Designing a minibinder against a DinB family protein

Our target is a DinB family protein from a Chloroflexota bacterium, and our binder is a helical minibinder of 74 residues.

The target sequence: MSSRTELLQRLDAVEERLATRASLRVTPGVLTGADPSTGEQWDAGQVWAHLAEFIPYWIEQARLVAAAGVDEPVEFGRTRTDPGRVGAIERDRHQPLTVLWSETHADIEWLRRLLESVDEGSFAARGLHPTLGIMSLERIVDEFLVGHLEEHADQLDELAGDSGTGPR

The starting binder: RATVRELIAALRRARGRPREELAIIDRAIRETDLDSEDVRAVVAELSSSKLYRAFRKRLGEAGRPELAELLMPG

The two are predicted to dock like this:
């Protein structure tokens, strides 16, 4: 099974997980467990705001890297302290879930079309990330898009009651 | 950094065997004094995003949050 096929299958699965979470009530005030590296805890609004913000950002970064080809790494990416990232999460954390899911859902479809259209040779294109160094496009999509969606789907599972505090 | 180099070589040999890769990651964290260059070299050899996220988490749990921060997606 090719990396493209595996990434598309994982994307379909995570989209279904997110759609399920978008249709369920979340108890106000419930927070994720503390992040082992930062101590950070988020509520559901922050997670959904971040989902709606990061997908288009990383799609554009992936497109930038794909366009550069395989010979010269192009600078790309950001860190978690990026003002646009931080600002979008705080600005949008109180937006209606239906709005944030509609945006997230549309962007997942955009990502699907990107993955379907990317030239096979372009998966070896290289970007230079500010803290991770050189990364292939395949790795960028896996770590910052598909895997990133899976990580936040796991957070939403935690918030929905796998912690034993979710609504019935 | 001969011990770190040996662990990187072991990761290359273990590529595609997630349980073995994870054991080598645990050895690297426990038995060496990783720096940021070492972390990037380990990440480059990992075969999946699951292992990447496991490495990040274990760095934080081992009291190396500064290294785990290098691996945070934006």
């Amino acid at each position: 099974m090719s990396s493209r096929t595996e990434l598309l299958q994982r994307l379909d699965a995570v989209e279904e997980r997110l759609a399920t979470r978008a249709s369920l009530r979340v108890t106000p005030g419930v927070l994720t467990g503390a992040d082992p590296s930062t101590g950070e805890q988020w509520d559901a609004g922050q997670v959904w705001a971040h989902l709606a913000e990061f997908i288009p950002y990383w799609i554009e970064q992936a497109r930038l890297v794909a366009a550069a080809g395989v010979d010269e790494p192009v600078e790309f990416g950001r860190t978690r302290t990026d003002p646009g990232r931080v600002g979008a999460i705080e600005r949008d954390r109180h937006q209606p879930l239906t709005v944030l899911w509609s945006e997230t859902h549309a962007d997942i479809e955009w990502l699907r079309r990107l993955l379907e259209s990317v030239d096979e040779g372009s998966f070896a294109a290289r970007g230079l990330h500010p803290t991770l160094g050189i990364m292939s496009l395949e790795r960028i999509v896996d770590e910052f898009l598909v895997g990133h969606l899976e990580e936040h789907a796991d957070q939403l599972d935690e918030l929905a009651g796998d912690s034993g505090t979710g609504p019935r | 950094r001969a011990t770190v180099r040996e662990l990187i070589a072991a990761l290359r040999r273990a590529r595609g065997r997630p349980r073995e890769e994870l054991a080598i990651i645990d050895r690297a964290i426990r038995e060496t004094d990783l720096d940021s260059e070492d972390v990037r070299a380990v990440v480059a050899e990992l075969s999946s995003s699951k292992l990447y996220r496991a490495f990040r988490k274990r760095l934080g749990e081992a009291g190396r949050p500064e290294l785990a921060e290098l691996l945070m997606p934006g």

The site on the target combines helices and loops. One helical stretch presents Arg139 alongside the acidic Asp142, Glu143 and Glu151. Loops supply Asp35 to Ser37, Arg78 to Arg80, and Thr131 to Gly133.

Every structure here, and every verdict on binding, comes from computation rather than measurement. Each trial makes one or more swaps in the best binder so far, which we call the template, and is compared with it.

We begin with Ser49Ile, in the binder's fourth helix, and predicted affinity falls. The serine hydrogen-bonds to the target's Arg10 and Asp142. Isoleucine has no hydroxyl to offer these charged partners, which may explain the loss. That is an inference, because the variant cannot be placed reliably on the target. We keep the starting template.

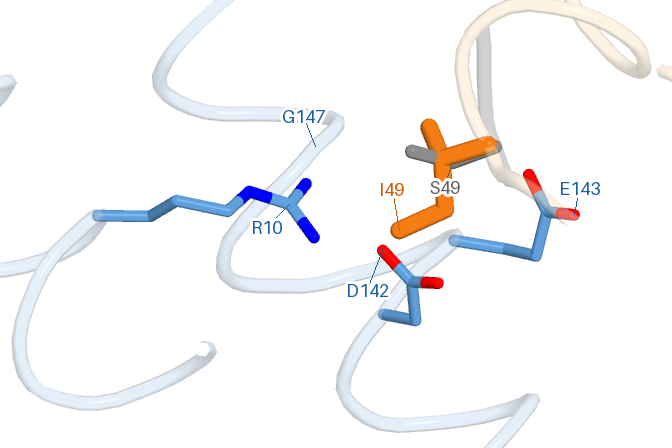
Ser49Ile overlaid on the template's pose, with the old side chain gray, the new one orange, and target residues including Arg10 and Asp142 blue. Each close-up shows one of several predicted models, with close polar atoms joined by dashes; the text counts only contacts that most of the models share.

Trial 2 pairs Arg40Leu, in the third helix, with Ser49Glu, and gives a poorer predicted binder. In the template, Arg40 hydrogen-bonds to the backbone of target Thr131 and rests against Leu132. The variant's position is uncertain, but a leucine side chain cannot make that bond, and glutamate might repel target Asp142. Either could be responsible, and neither is kept.

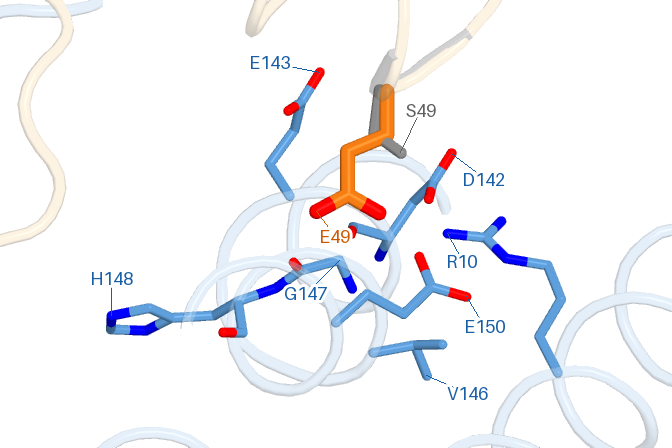
Ser49Glu overlaid on the template's pose, near target Arg10, Asp142 and Glu143.

Trial 3, Val43Ser in the third helix, is predicted to impair binding. The valine bonds to target Arg139 through its backbone, which serine could also do, so that contact does not explain the result. No dependable complex emerges, and valine stays.

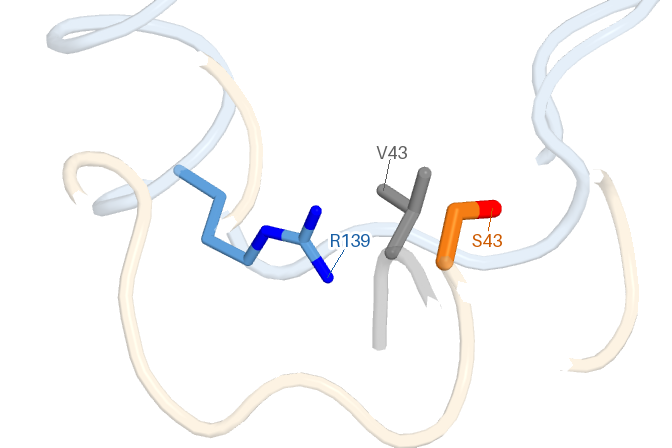
Val43Ser beside target Arg139.

With Arg53Glu, in trial 4, predicted affinity falls. This fourth-helix arginine hydrogen-bonds to the backbone of target Gly147 and lies against Glu151. We have no trustworthy contacts for the glutamate, but it would plausibly forfeit the bond and set one negative charge against another. We retain arginine.

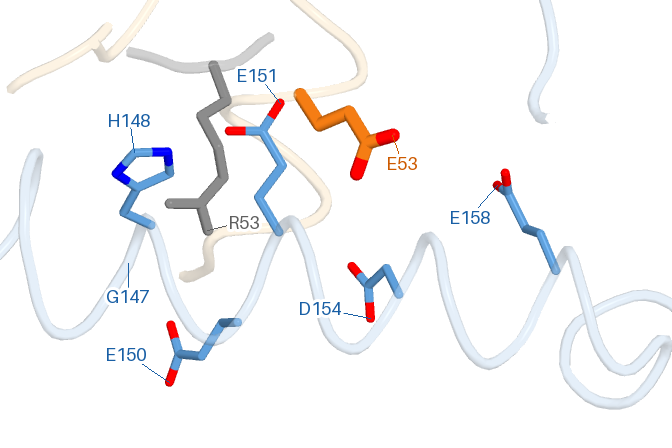
Arg53Glu with target Gly147, Glu150 and Glu151.

Trial 5 is Glu61Val, further along that helix, and predicted affinity is about unchanged. Glutamate leans on target Pro36, while valine only grazes it. Elsewhere, the backbone of binder Gly74 gains a hydrogen bond to target Arg85. With no clear net benefit, the template stands.

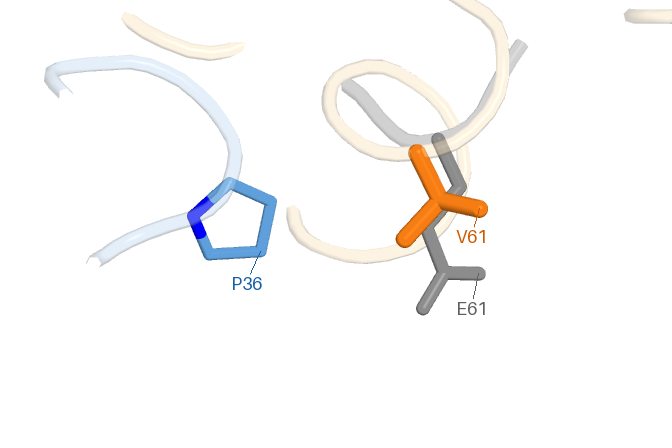
Glu61Val next to target Pro36.

Trial 6, Ala44Leu in the third helix, yields a poorer predicted binder. Alanine just brushes target Arg139. Perhaps there is too little room for leucine, though the model cannot settle where this variant sits. The swap is dropped.

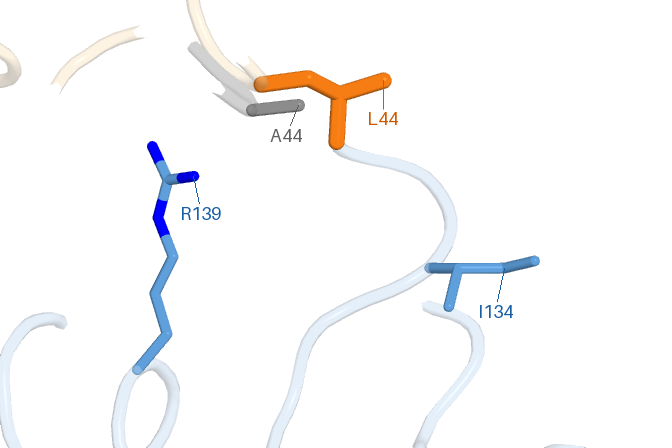
Ala44Leu with target Ile134 and Arg139.

In trial 7, Leu70Val in the fifth helix is predicted to impair binding. Leucine nestles against target Thr131 and bonds to it through its own backbone. Valine is shorter and less suited to helices, so it might disturb both interactions, although its contacts are unresolved. Leucine stays.

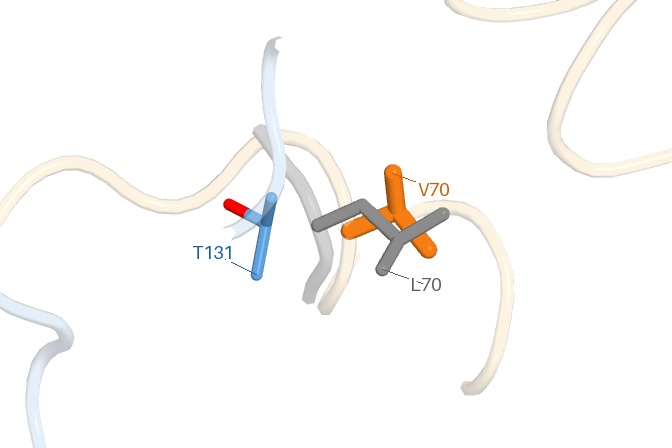
Leu70Val beside target Thr131.

Trial 8 combines Arg40Gln with Leu46Arg, and predicted affinity drops. Binder Arg40 engages target Thr131 and Leu132, whereas Leu46, in a binder loop, has no lasting target contact. Glutamine's shorter reach or the new charge at 46 could matter, but the variant has no reliable placement and the effects cannot be separated. Both are discarded.

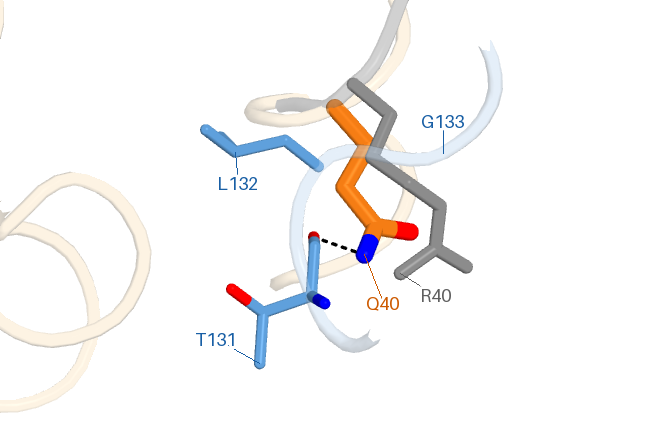
Arg40Gln with target Thr131, Leu132 and Gly133.

Trial 9, Arg40Trp with Glu69Gln, produces a poorer predicted binder. Besides replacing the arginine that bonds to target Thr131, it neutralizes a fifth-helix glutamate that forms a salt bridge with target Arg80. Either loss could contribute, and the new arrangement is uncertain. Our template is still the starting design.

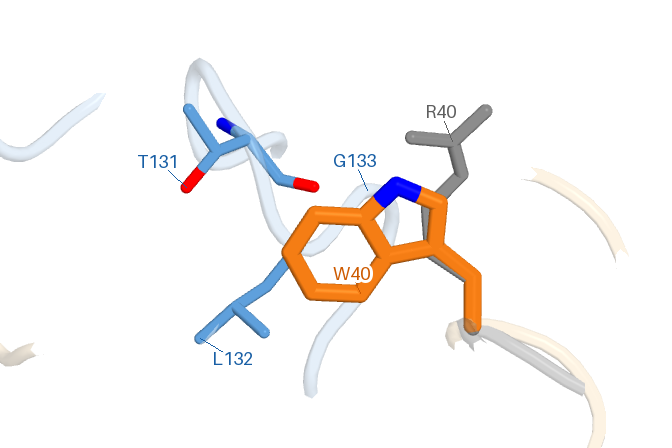
Arg40Trp overlaid on the template's pose, by target Thr131, Leu132 and Gly133.

Trial 10 makes Met72Ser in the binder's tail, and predicted affinity rises sharply. Methionine lies against target Arg80, while serine hardly reaches it. Meanwhile, binder Arg56 trades its salt bridge with target Glu151 for one with Asp35, settles against Pro36 and hydrogen-bonds to Ser37. The smaller side chain may let the binder sit more snugly against that target loop, so the benefit could arise away from the swap itself. This becomes the template.

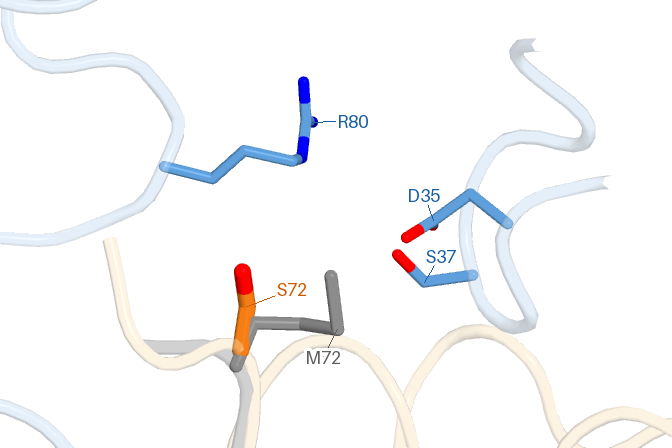
Met72Ser with target Asp35, Ser37 and Arg80.

Trial 11, Arg64Tyr in the loop before the fifth helix, is a far poorer predicted binder. Neither residue keeps a contact with the target, so the interface offers no explanation. An effect on the binder's own shape is possible. We keep arginine.

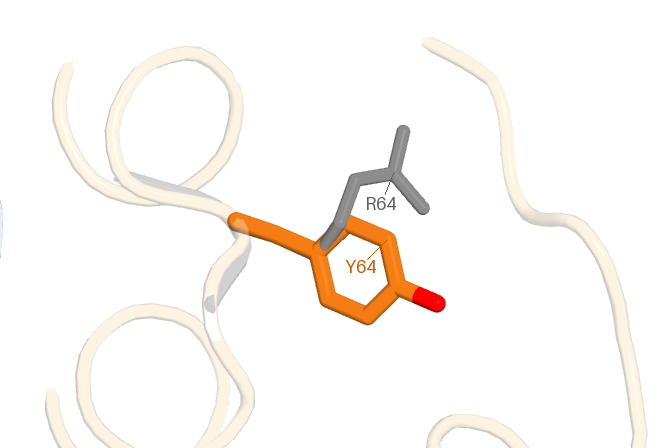
Arg64Tyr, with no target residue near enough to draw.

In trial 12, Arg53Glu and Ala68Pro together are predicted to impair binding severely. The arginine meets target Gly147 and Glu151, and the fifth-helix alanine fits against target Pro36 and Ser37. The variant finds no convincing position. The charge reversal was already unfavorable alone, and proline may add to that by distorting the helix. Neither is carried forward.

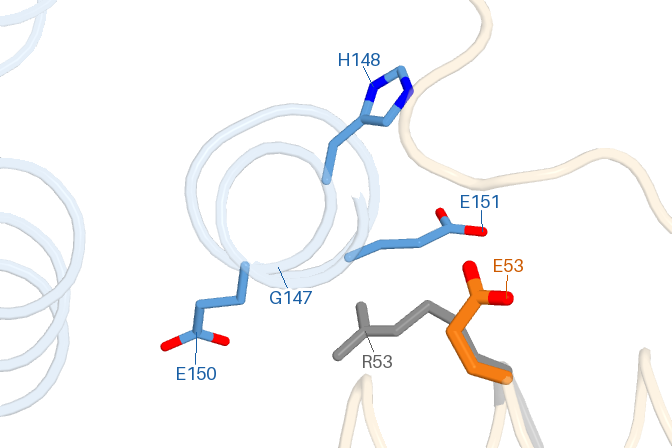
Arg53Glu overlaid on the template's pose, near target Gly147 and Glu151.

Trial 13 brings Arg40Met and Leu71Phe, and predicted affinity falls steeply. In this template, Arg40 lies along target Thr131 and Leu132, and binder Leu71, in the fifth helix, skims that same leucine. Losing arginine's polar tip or adding a bulky ring might spoil the fit, but the new contacts cannot be read with confidence. The template is unchanged.

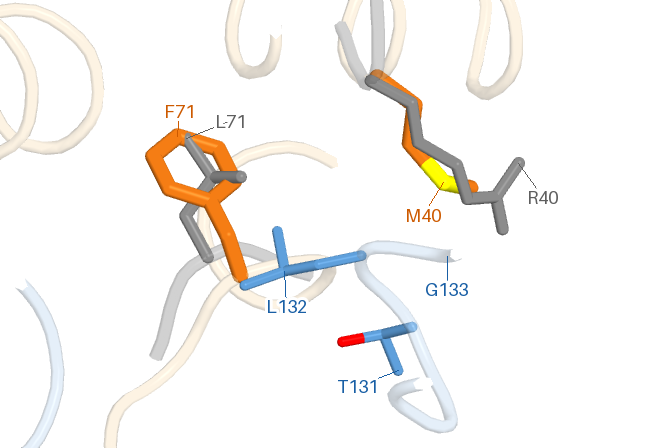
Arg40Met and Leu71Phe overlaid on the template's pose, by target Thr131, Leu132 and Gly133.

Trial 14, Tyr52Met in the fourth helix, gives a better predicted binder. Both side chains rest against target Leu132 and Glu143. Binder Ser49 gains a backbone hydrogen bond to target Asp142, while binder Arg53 loses its bond to target Gly147. Flexible methionine may allow the helix to seat itself differently than the rigid ring does. It joins Ser72 in the template.

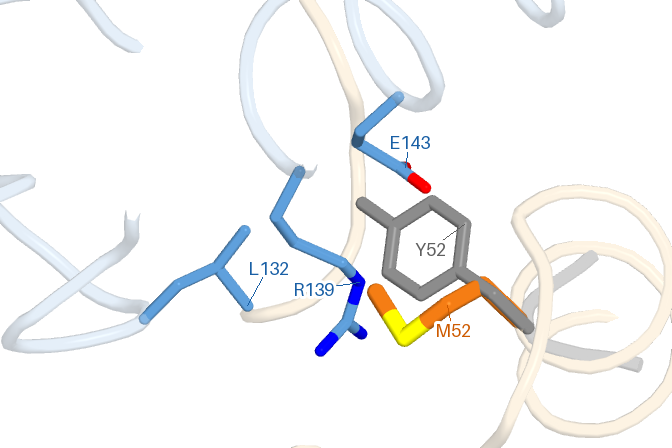
Tyr52Met among target Leu132, Arg139 and Glu143.

Lys57Val, in trial 15, leaves predicted affinity about level. At this fourth-helix position, both residues make only glancing contact with target Pro36, which may be why the choice matters little. Binder Val43 picks up a contact with target Leu132, but the swap is not adopted.

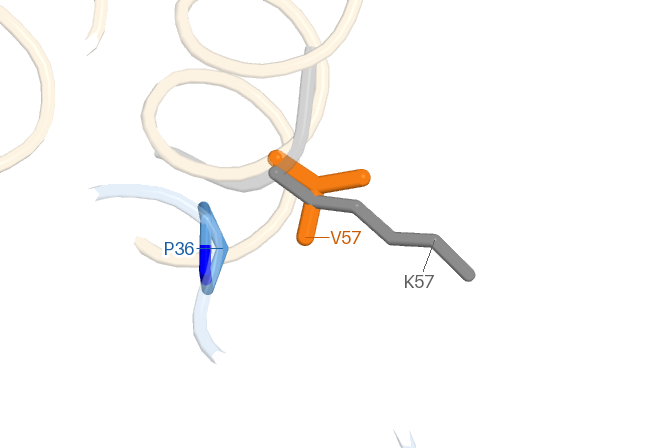
Lys57Val near target Pro36.

Trial 16 joins Met52Ser with Gly74Ile, and is predicted to improve binding. Where methionine leaned on target Leu132 and Glu143, serine hydrogen-bonds to Arg139 and Glu143. At the binder's tip, isoleucine keeps glycine's backbone bond to target Arg78, adds one to Arg85, and tucks against Arg78, Thr79, Arg80 and Arg85. Arginines have hydrocarbon stems that can accommodate such a nonpolar neighbor. Binder Val43 also gains contact with target Leu132, and binder Arg56 recovers its bridge to target Glu151, though it comes near the like-charged target Arg80. We cannot divide the credit, and both swaps are kept.

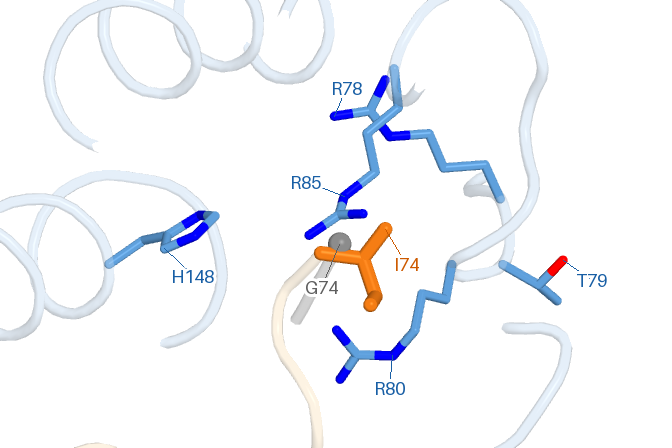
Gly74Ile with target Arg78, Thr79, Arg80 and Arg85.

The best design overall therefore carries Tyr52Ser, Met72Ser and Gly74Ile. It is a far better predicted binder than the start, and its interface is modelled with confidence.

The final sequence: RATVRELIAALRRARGRPREELAIIDRAIRETDLDSEDVRAVVAELSSSKLSRAFRKRLGEAGRPELAELLSPI

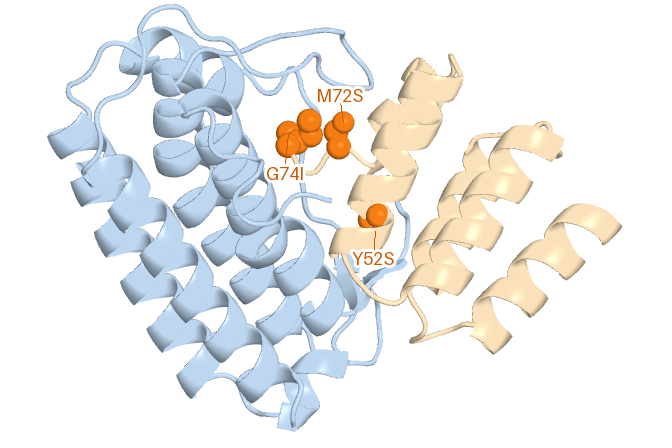
The whole final complex, with the target pale blue, the binder pale orange, and the side chains of Tyr52Ser, Met72Ser and Gly74Ile as orange spheres.

So what does this target want? Along its largely acidic helix, the predictions favor small hydrogen-bonding side chains and positive charge. Binder Ser49 meets target Asp142, binder Ser52 meets target Arg139 and Glu143, and binder Arg53 meets target Gly147 and Glu151, while binder Arg56 bridges target Asp35 and Glu151. Against target Thr131 and Leu132, they favor keeping the binder's long, polar Arg40 and its nonpolar Val43 and Leu70. Around target Arg80, they favor a binder with acidic Glu69, a small serine at 72 and a nonpolar isoleucine at 74, remembering that Ile74 and Ser52 were only tried together.

In the binder, the predictions argue against isoleucine at 49, an acid at 53, serine at 43, leucine at 44 and valine at 70. Positions 57 and 61 each tolerate valine. Yet tyrosine at 64 carries a large predicted cost, so a position without target contacts is not automatically free to change.